# Minibinder design against a Streptomyces DUF1876 protein

The target is a DUF1876 domain-containing protein from an unclassified Streptomyces.

Target sequence: MVEVAGWHVEIEFDEDETHTKAAALLRLRDGAELRAHGKATRDRKDPDERRIGEELAGARALTDLAEQLTAKAQGEVKELRRQ

Starting binder: SKKKIIAAIRQELANNGFPEYNPGEDKLEDGESQDAIDELFWAIFEAVDDLLDDDDGDAAEVASTVISALNQSDLSDKLKSYIASRVISSIERQ

The predicted pose of the binder on its target:
């Protein structure tokens, strides 16, 4: 039997007149919760600027998450080598 | 310039005795809330972002703002160093 594993990343947006904030959450099987953040500034309130702001903020949050995952994995490899 | 600002923040962290946070090797202490981490991160990053938008380019002011916000918090010094490292990374990405 092959075990199927996967991650679920949830991204929520918080919007005001000039900013889009993104918060990403990933829960790992070891019980760790990683929270990542991104922000984009909008010049004006129009529907295309809102969508672009969400794309930018979301992308930045995902980049932050990837950096956190990389750092976590590198530390775990280093710990294994000490054992 | 991003490099000048980041260098000023790193220098002020060292001058104020904040330990360097080593991602992956250091662990958050028991009982520390991720919500508290998020609150302090956003308070600092929004204040820094406002200074960057003013286009006055004063790296010392940005670094002082970061240090002042960290010193007002009751979080551990290691956690403050963690938050500072995330602020630096966020500035680099902009």
């Amino acid at each position: 039997m092959v075990e199927v594993a996967g991650w679920h990343v949830e991204i929520e947006f918080d919007e005001d007149e000039t900013h889009t904030k993104a918060a990403a959450l990933l829960r790992l099987r070891d019980g760790a919760e990683l929270r990542a953040h991104g922000k984009a500034t909008r010049d004006r309130k129009d529907p295309d600027e809102r969508r672009i702001g969400e794309e930018l903020a979301g992308a930045r949050a995902l980049t932050d998450l990837a950096e956190q995952l990389t750092a976590k994995a590198q530390g775990e490899v280093k710990e294994l080598r000490r054992q | 310039s991003k490099k000048k600002i980041i260098a000023a923040i790193r220098q002020e962290l060292a001058n104020n005795g904040f330990p360097e946070y080593n991602p992956g090797e250091d662990k958050l202490e028991d009982g520390e809330s991720q919500d508290a981490i998020d609150e302090l991160f956003w308070a600092i990053f929004e204040a820094v972002d406002d200074l960057l938008d003013d286009d006055d380019g004063d790296a010392a002011e940005v670094a002082s703002t970061v240090i002042s916000a960290l010193n007002q918090s009751d979080l551990s010094d290691k956690l403050k160093s963690y938050i500072a490292s995330r602020v630096i990374s966020s500035i680099e990405r902009q």

None of these binders was made or tested, so every structure and binding effect here is a prediction.

## Binder helices 2 and 4

The first variant swapped binder arginine 93 to methionine. The arginine had rested against the target's Thr63 and Asp64 and formed salt bridges with Asp64 and Glu67. The variant came out behind in the prediction, with no reliable binding position. A neutral methionine cannot pair with those acids, which probably explains the loss.

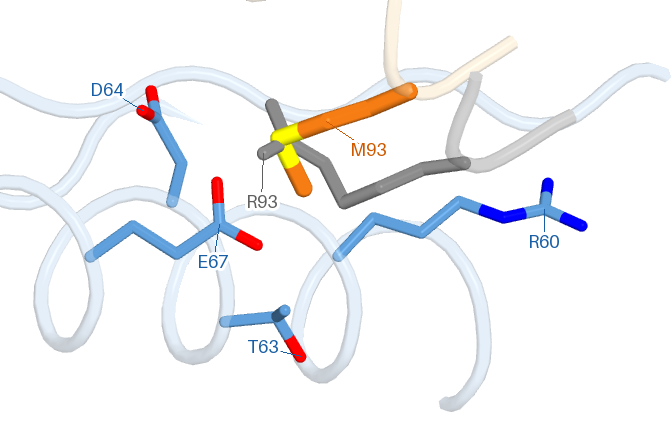
Arginine 93 to methionine near target Arg60, Thr63, Asp64 and Glu67, with the old side chain gray, the new one orange and target residues blue. Dashes in these pictures mark polar contacts in a single prediction; the text follows the consensus of the predictions, so the two can differ.

Binder phenylalanine 41 to lysine replaced a ring that lay against the target's His37. This was predicted to diminish binding, and the complex became uncertain. A flexible, charged chain is likely a poor substitute for a flat ring beside histidine.

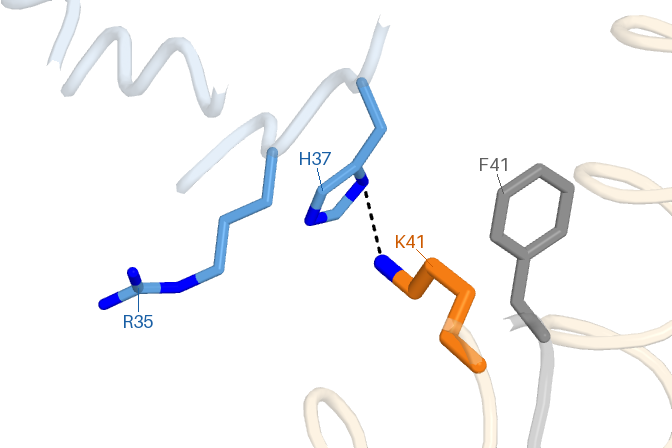
Phenylalanine 41 to lysine, with target Arg35 and His37.

The next variant combined binder glutamate 46 to arginine with arginine 93 to tyrosine. The old residues had formed salt bridges with the target, Glu46 to Lys21 and Arg93 to Asp64 and Glu67. It was expected to be a weaker binder and could not be placed reliably. Either swap could be responsible, since one put a positive charge near a lysine and the other removed one from beside two acids.

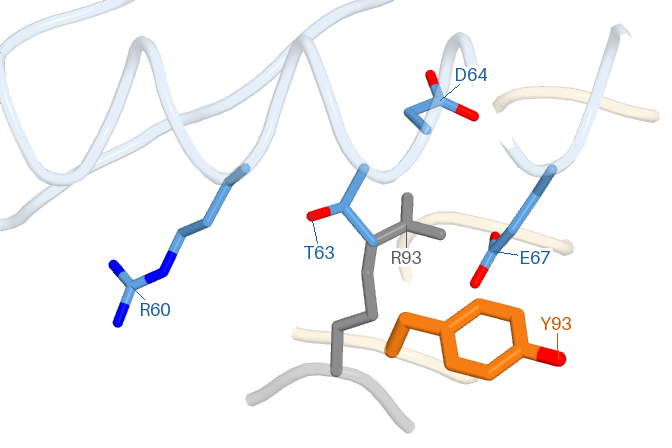
Arginine 93 to tyrosine, with target Arg60, Thr63, Asp64 and Glu67.

Binder glutamine 34 to arginine was paired with arginine 86 to lysine. Gln34 had touched the target's Arg35, while Arg86 hydrogen-bonded to target His37 and paired with Asp64. The pair fell behind in the prediction, leaving the binding position unresolved. The new arginine may have repelled Arg35, or lysine may have lacked arginine's reach and hydrogen-bonding capacity.

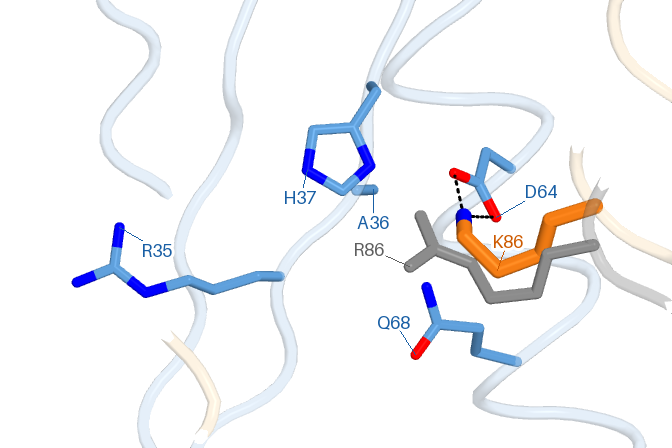
Arginine 86 to lysine, with target Arg35, Ala36, His37, Asp64 and Gln68.

Binder tryptophan 42 to phenylalanine came with phenylalanine 45 to arginine. Trp42 had covered the target's Lys21, His37 and Lys39, and Phe45 had leaned on Lys39. Predicted binding diminished, and no trustworthy arrangement emerged. A smaller ring and a positive charge beside Lys39 were both plausible causes. The starting design remained the running best.

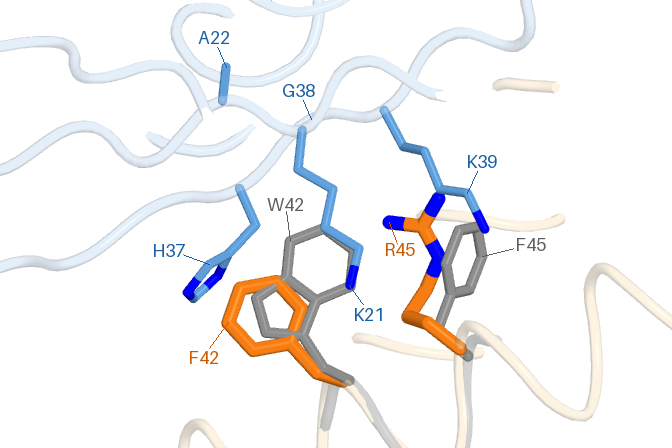
Tryptophan 42 to phenylalanine and phenylalanine 45 to arginine, overlaid on the earlier design's pose, with target Lys21, Ala22, His37, Gly38 and Lys39.

Binder glutamate 46 to aspartate shortened the acid that paired with the target's Lys21. This variant came out far ahead in the prediction and became the running best. Asp46 formed salt bridges with both Lys21 and Lys39, suggesting that the shorter chain held its charge between the two lysines.

Contacts also shifted elsewhere. Binder Gln34, Arg86 and Arg93 gained packing on target Leu25, Gln68 and Glu67, respectively. Binder Asp35 lost its salt bridge to target Arg35, and binder Asp38 stopped packing on His37.

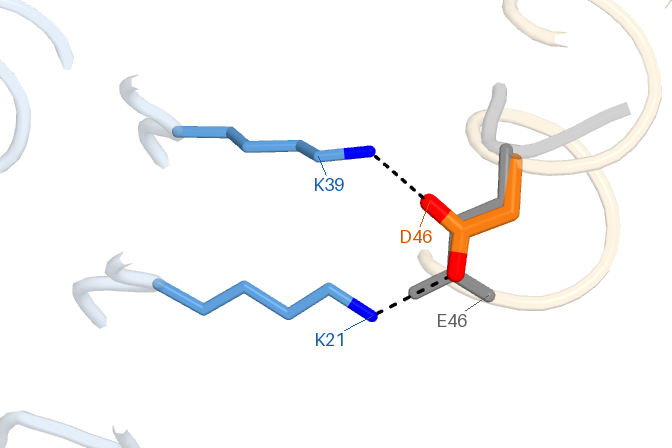
Glutamate 46 to aspartate, with target Lys21 and Lys39.

On that background, binder arginine 93 to serine replaced a side chain lying across the target's Thr63, Asp64 and Glu67 and paired with both acids. The swap was predicted to diminish binding sharply. Serine only grazed Glu67, and binder Asp30 came close to the like-charged target Glu33. Together with the methionine result, this suggested that position 93 needed a long, positive side chain.

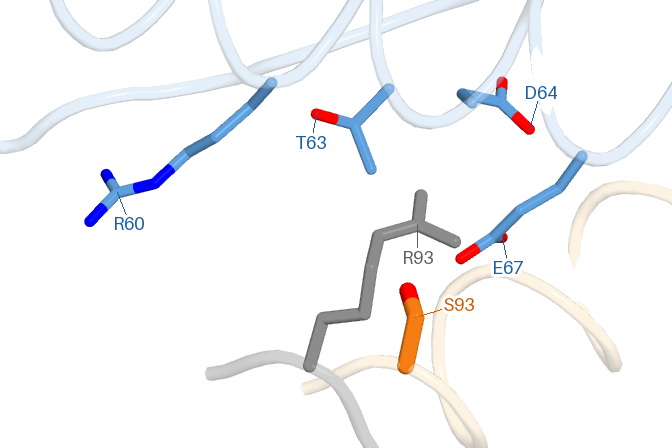
Arginine 93 to serine, with target Arg60, Thr63, Asp64 and Glu67.

## Binder helix 2 and the loops before it

One variant swapped binder glutamine 34 to tyrosine and phenylalanine 41 to tyrosine. Gln34 had been touching the target's Leu25 and Arg35, and Phe41 its His37. It was expected to be a stronger binder, and both swaps entered the running best. Tyr34 kept the old contacts and added packing and a hydrogen bond with target Glu33, while Tyr41 stayed against His37. The new contacts pointed to Tyr34, whose ring and hydroxyl suit this mixed nonpolar and charged patch, but neither swap was tried alone.

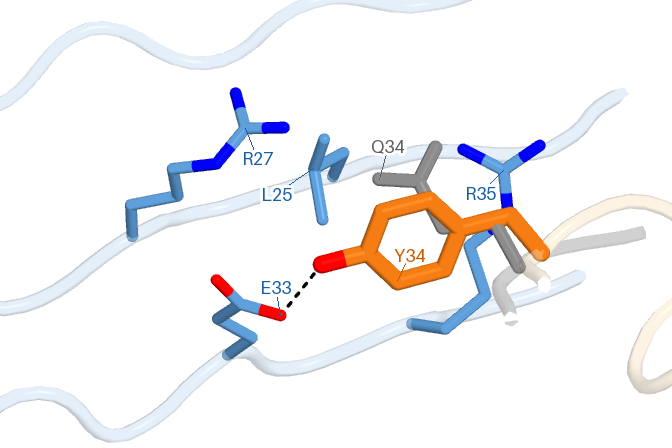
Glutamine 34 to tyrosine, with target Leu25, Arg27, Glu33 and Arg35.

Binder proline 23 to alanine was combined with aspartate 38 to serine. Pro23 had sat against the target's Ala71 and Lys72, and Asp38 had a salt bridge to Arg35 and a hydrogen bond to His37. This variant came out behind in the prediction. Ala23 kept the proline's contacts and Ser38 kept the hydrogen bond, but the salt bridge disappeared. Binder Tyr34 also lost its hold on target Glu33, while binder Ile37 gained contact with Arg35. The missing charge was a likely cause, although a looser loop without proline could have contributed.

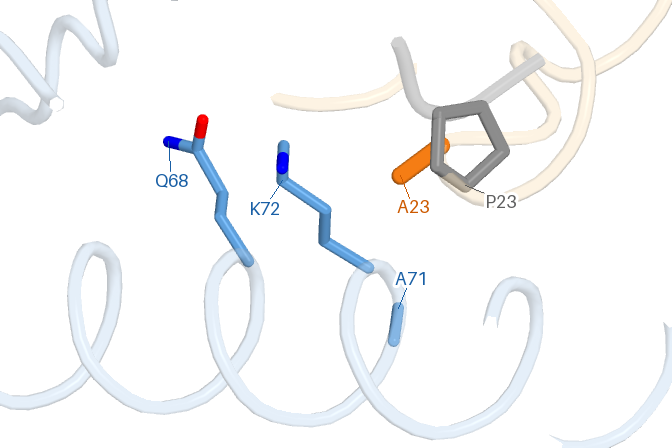
Proline 23 to alanine, with target Gln68, Ala71 and Lys72.

Binder serine 33 to threonine altered a loop residue with no lasting target contact. Predicted binding was essentially unchanged, and the swap was not kept. Thr33 made no steady contact either, though neighbouring Tyr34 stopped packing on target Glu33.

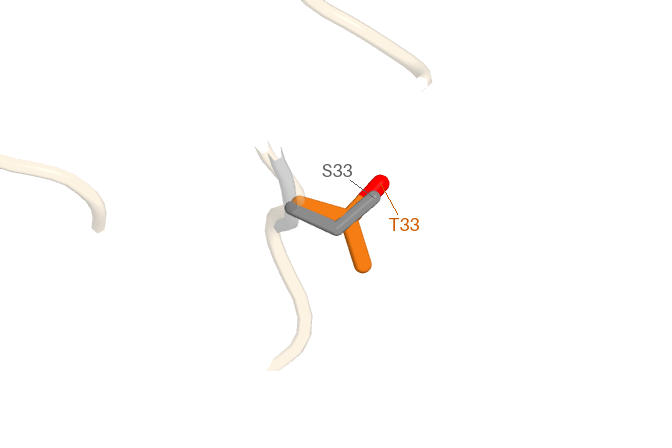
Serine 33 to threonine, with no target residue near enough to draw.

## Binder helices 1 and 2

Binder asparagine 16 to glutamine accompanied phenylalanine 45 to serine. Asn16 had no steady target contact, whereas Phe45 lay against the target's Lys39. The pair was predicted to boost binding, and both swaps were carried into the running best. Ser45 hydrogen-bonded to Lys39, Gln16 stayed out of contact, and binder Arg93 lost its packing on target Thr63. A small hydroxyl may suit the lysine's charged tip better than a ring does, though an indirect effect of Gln16 could not be excluded.

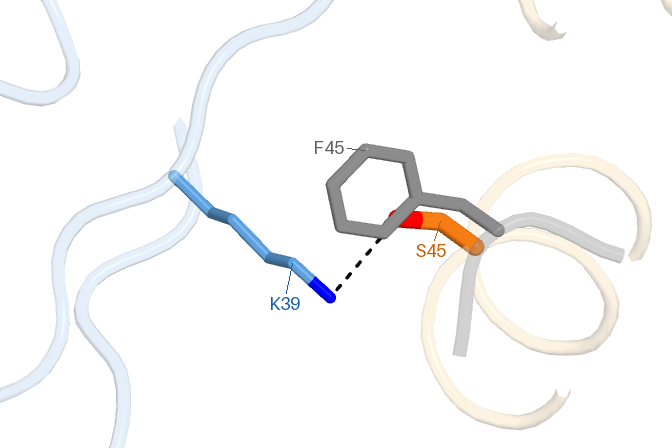
Phenylalanine 45 to serine, with target Lys39.

## Binder helices 3 and 4 and the loop at position 20

Binder glutamate 61 to lysine reversed a charge on helix 3 that had no steady partner on the target. It came out level in the prediction. The lysine found no partner either, so the charge there probably mattered little.

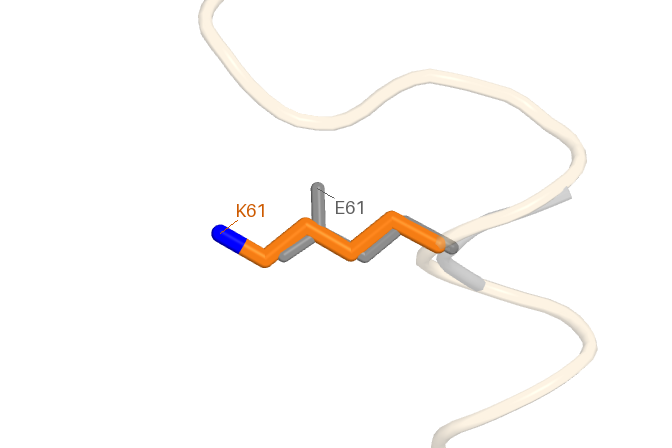
Glutamate 61 to lysine, with no target residue in range.

Binder alanine 69 to lysine was tried with serine 90 to alanine, both at positions without persistent target contacts. The variant was expected to bind about as well as the running best. Neither new side chain engaged the target.

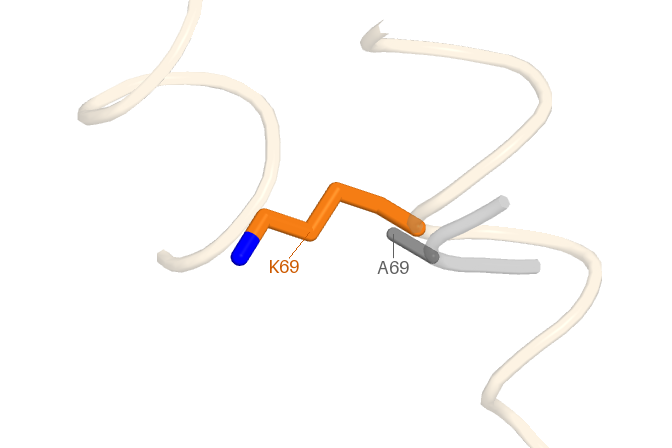
Alanine 69 to lysine, with no target residue close enough to show.

Binder serine 90 to alanine was then tried alone, removing a hydroxyl that had no regular target contact. The prediction hardly moved. Ala90 also stayed clear, suggesting that the hydroxyl was dispensable.

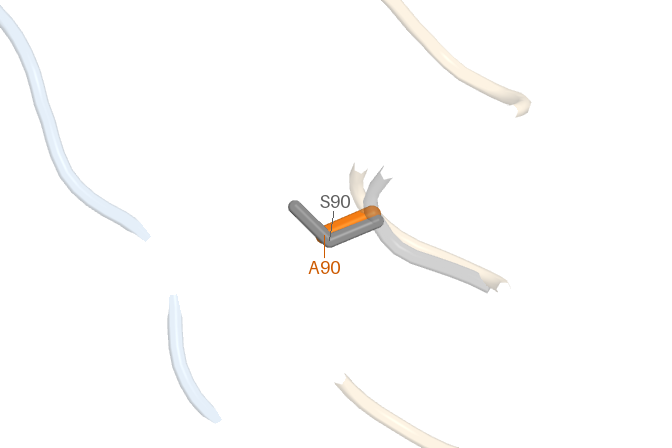
Serine 90 to alanine, with no target residue nearby to draw.

Binder glutamate 20 to proline changed a loop residue that did not steadily touch the target. Expected binding stayed about the same. Proline added no contact, and any stiffening of the loop brought no evident benefit.

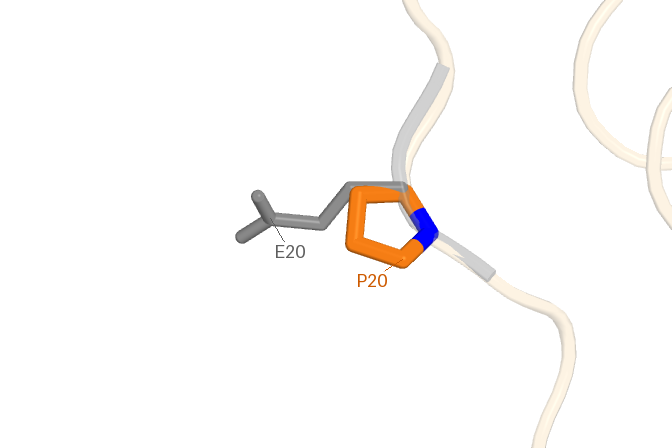
Glutamate 20 to proline, with no target residue in range.

Binder glutamate 61 to lysine returned alongside tyrosine 82 to methionine. Glu61 had no steady contact, but Tyr82 packed on the target's Arg35 and Gln68 and hydrogen-bonded to Gln68 and the Arg35 backbone. The variant drew level in the prediction. Neither new residue held a steady contact, and the contacts did not explain why losing the tyrosine's interactions cost so little.

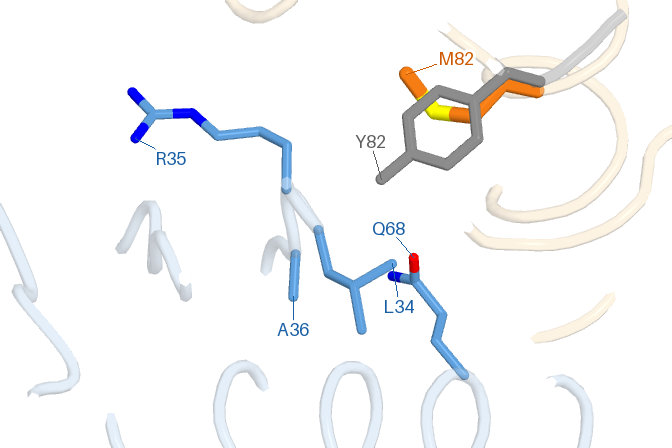
Tyrosine 82 to methionine, with target Leu34, Arg35, Ala36 and Gln68.

Binder glutamate 20 to proline was also combined with alanine 69 to lysine, at two positions lacking steady target contact. Predicted binding was again much the same, and both new residues stayed off the target. None of the swaps in this section was carried forward.

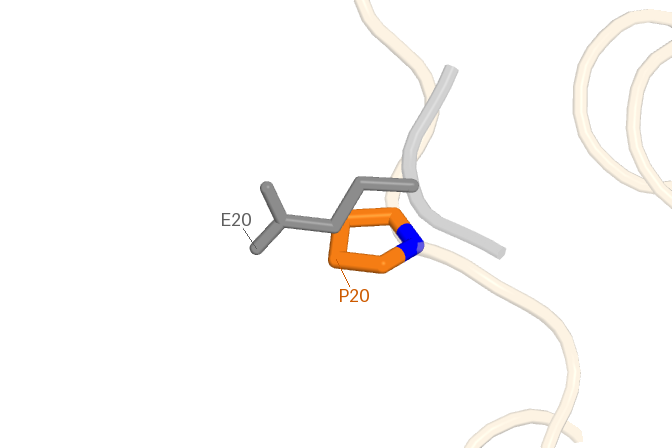
Glutamate 20 to proline in the paired variant, with no target residue close enough to draw.

## The whole interface

The best design overall carried asparagine 16 to glutamine, glutamine 34 to tyrosine, phenylalanine 41 to tyrosine, phenylalanine 45 to serine and glutamate 46 to aspartate. It was expected to be a far stronger binder than the start, and its interface was modelled with confidence.

Final binder: SKKKIIAAIRQELANQGFPEYNPGEDKLEDGESYDAIDELYWAISDAVDDLLDDDDGDAAEVASTVISALNQSDLSDKLKSYIASRVISSIERQ

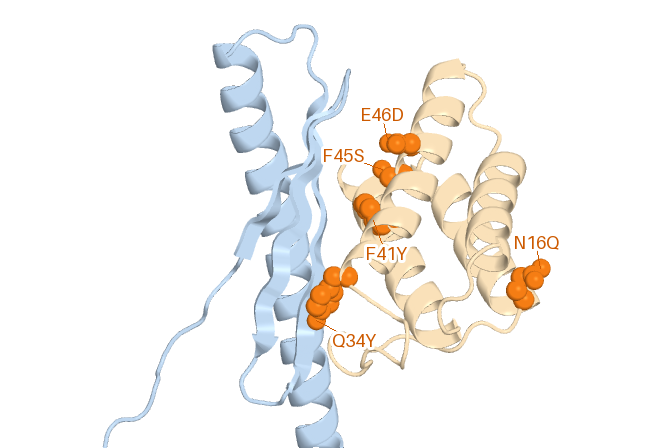
The final complex, with the target pale blue, the binder pale orange and side chains that differ from the start as orange spheres.

## What the predictions favor

Against the target's strands, the predictions favored acids and aromatic rings on binder helix 2. The clearest gain was a short acid at 46, bridging target Lys21 and Lys39, with binder Asp49 and Ser45 also engaging Lys39. Binder Asp38 paired with target Arg35. Binder Tyr34 covered target Leu25, Glu33 and Arg35, Tyr41 met His37, and Trp42 spanned Lys21 and His37 through Lys39.

Against the target's helix, they favored arginines at binder positions 93 and, less certainly, 86, both pairing with Asp64 and Glu67. Binder Pro23 and Tyr82 added contacts, though Tyr82 appeared replaceable.

The predictions disfavored neutral residues at 93 and lysine at 41. Variants with arginine at 34, 45 or 46, lysine at 86, phenylalanine at 42 or serine at 38 also fell behind, but each carried a second swap, so those warnings are tentative. The swaps tried at binder positions 20, 33, 61, 69 and 90 made little predicted difference.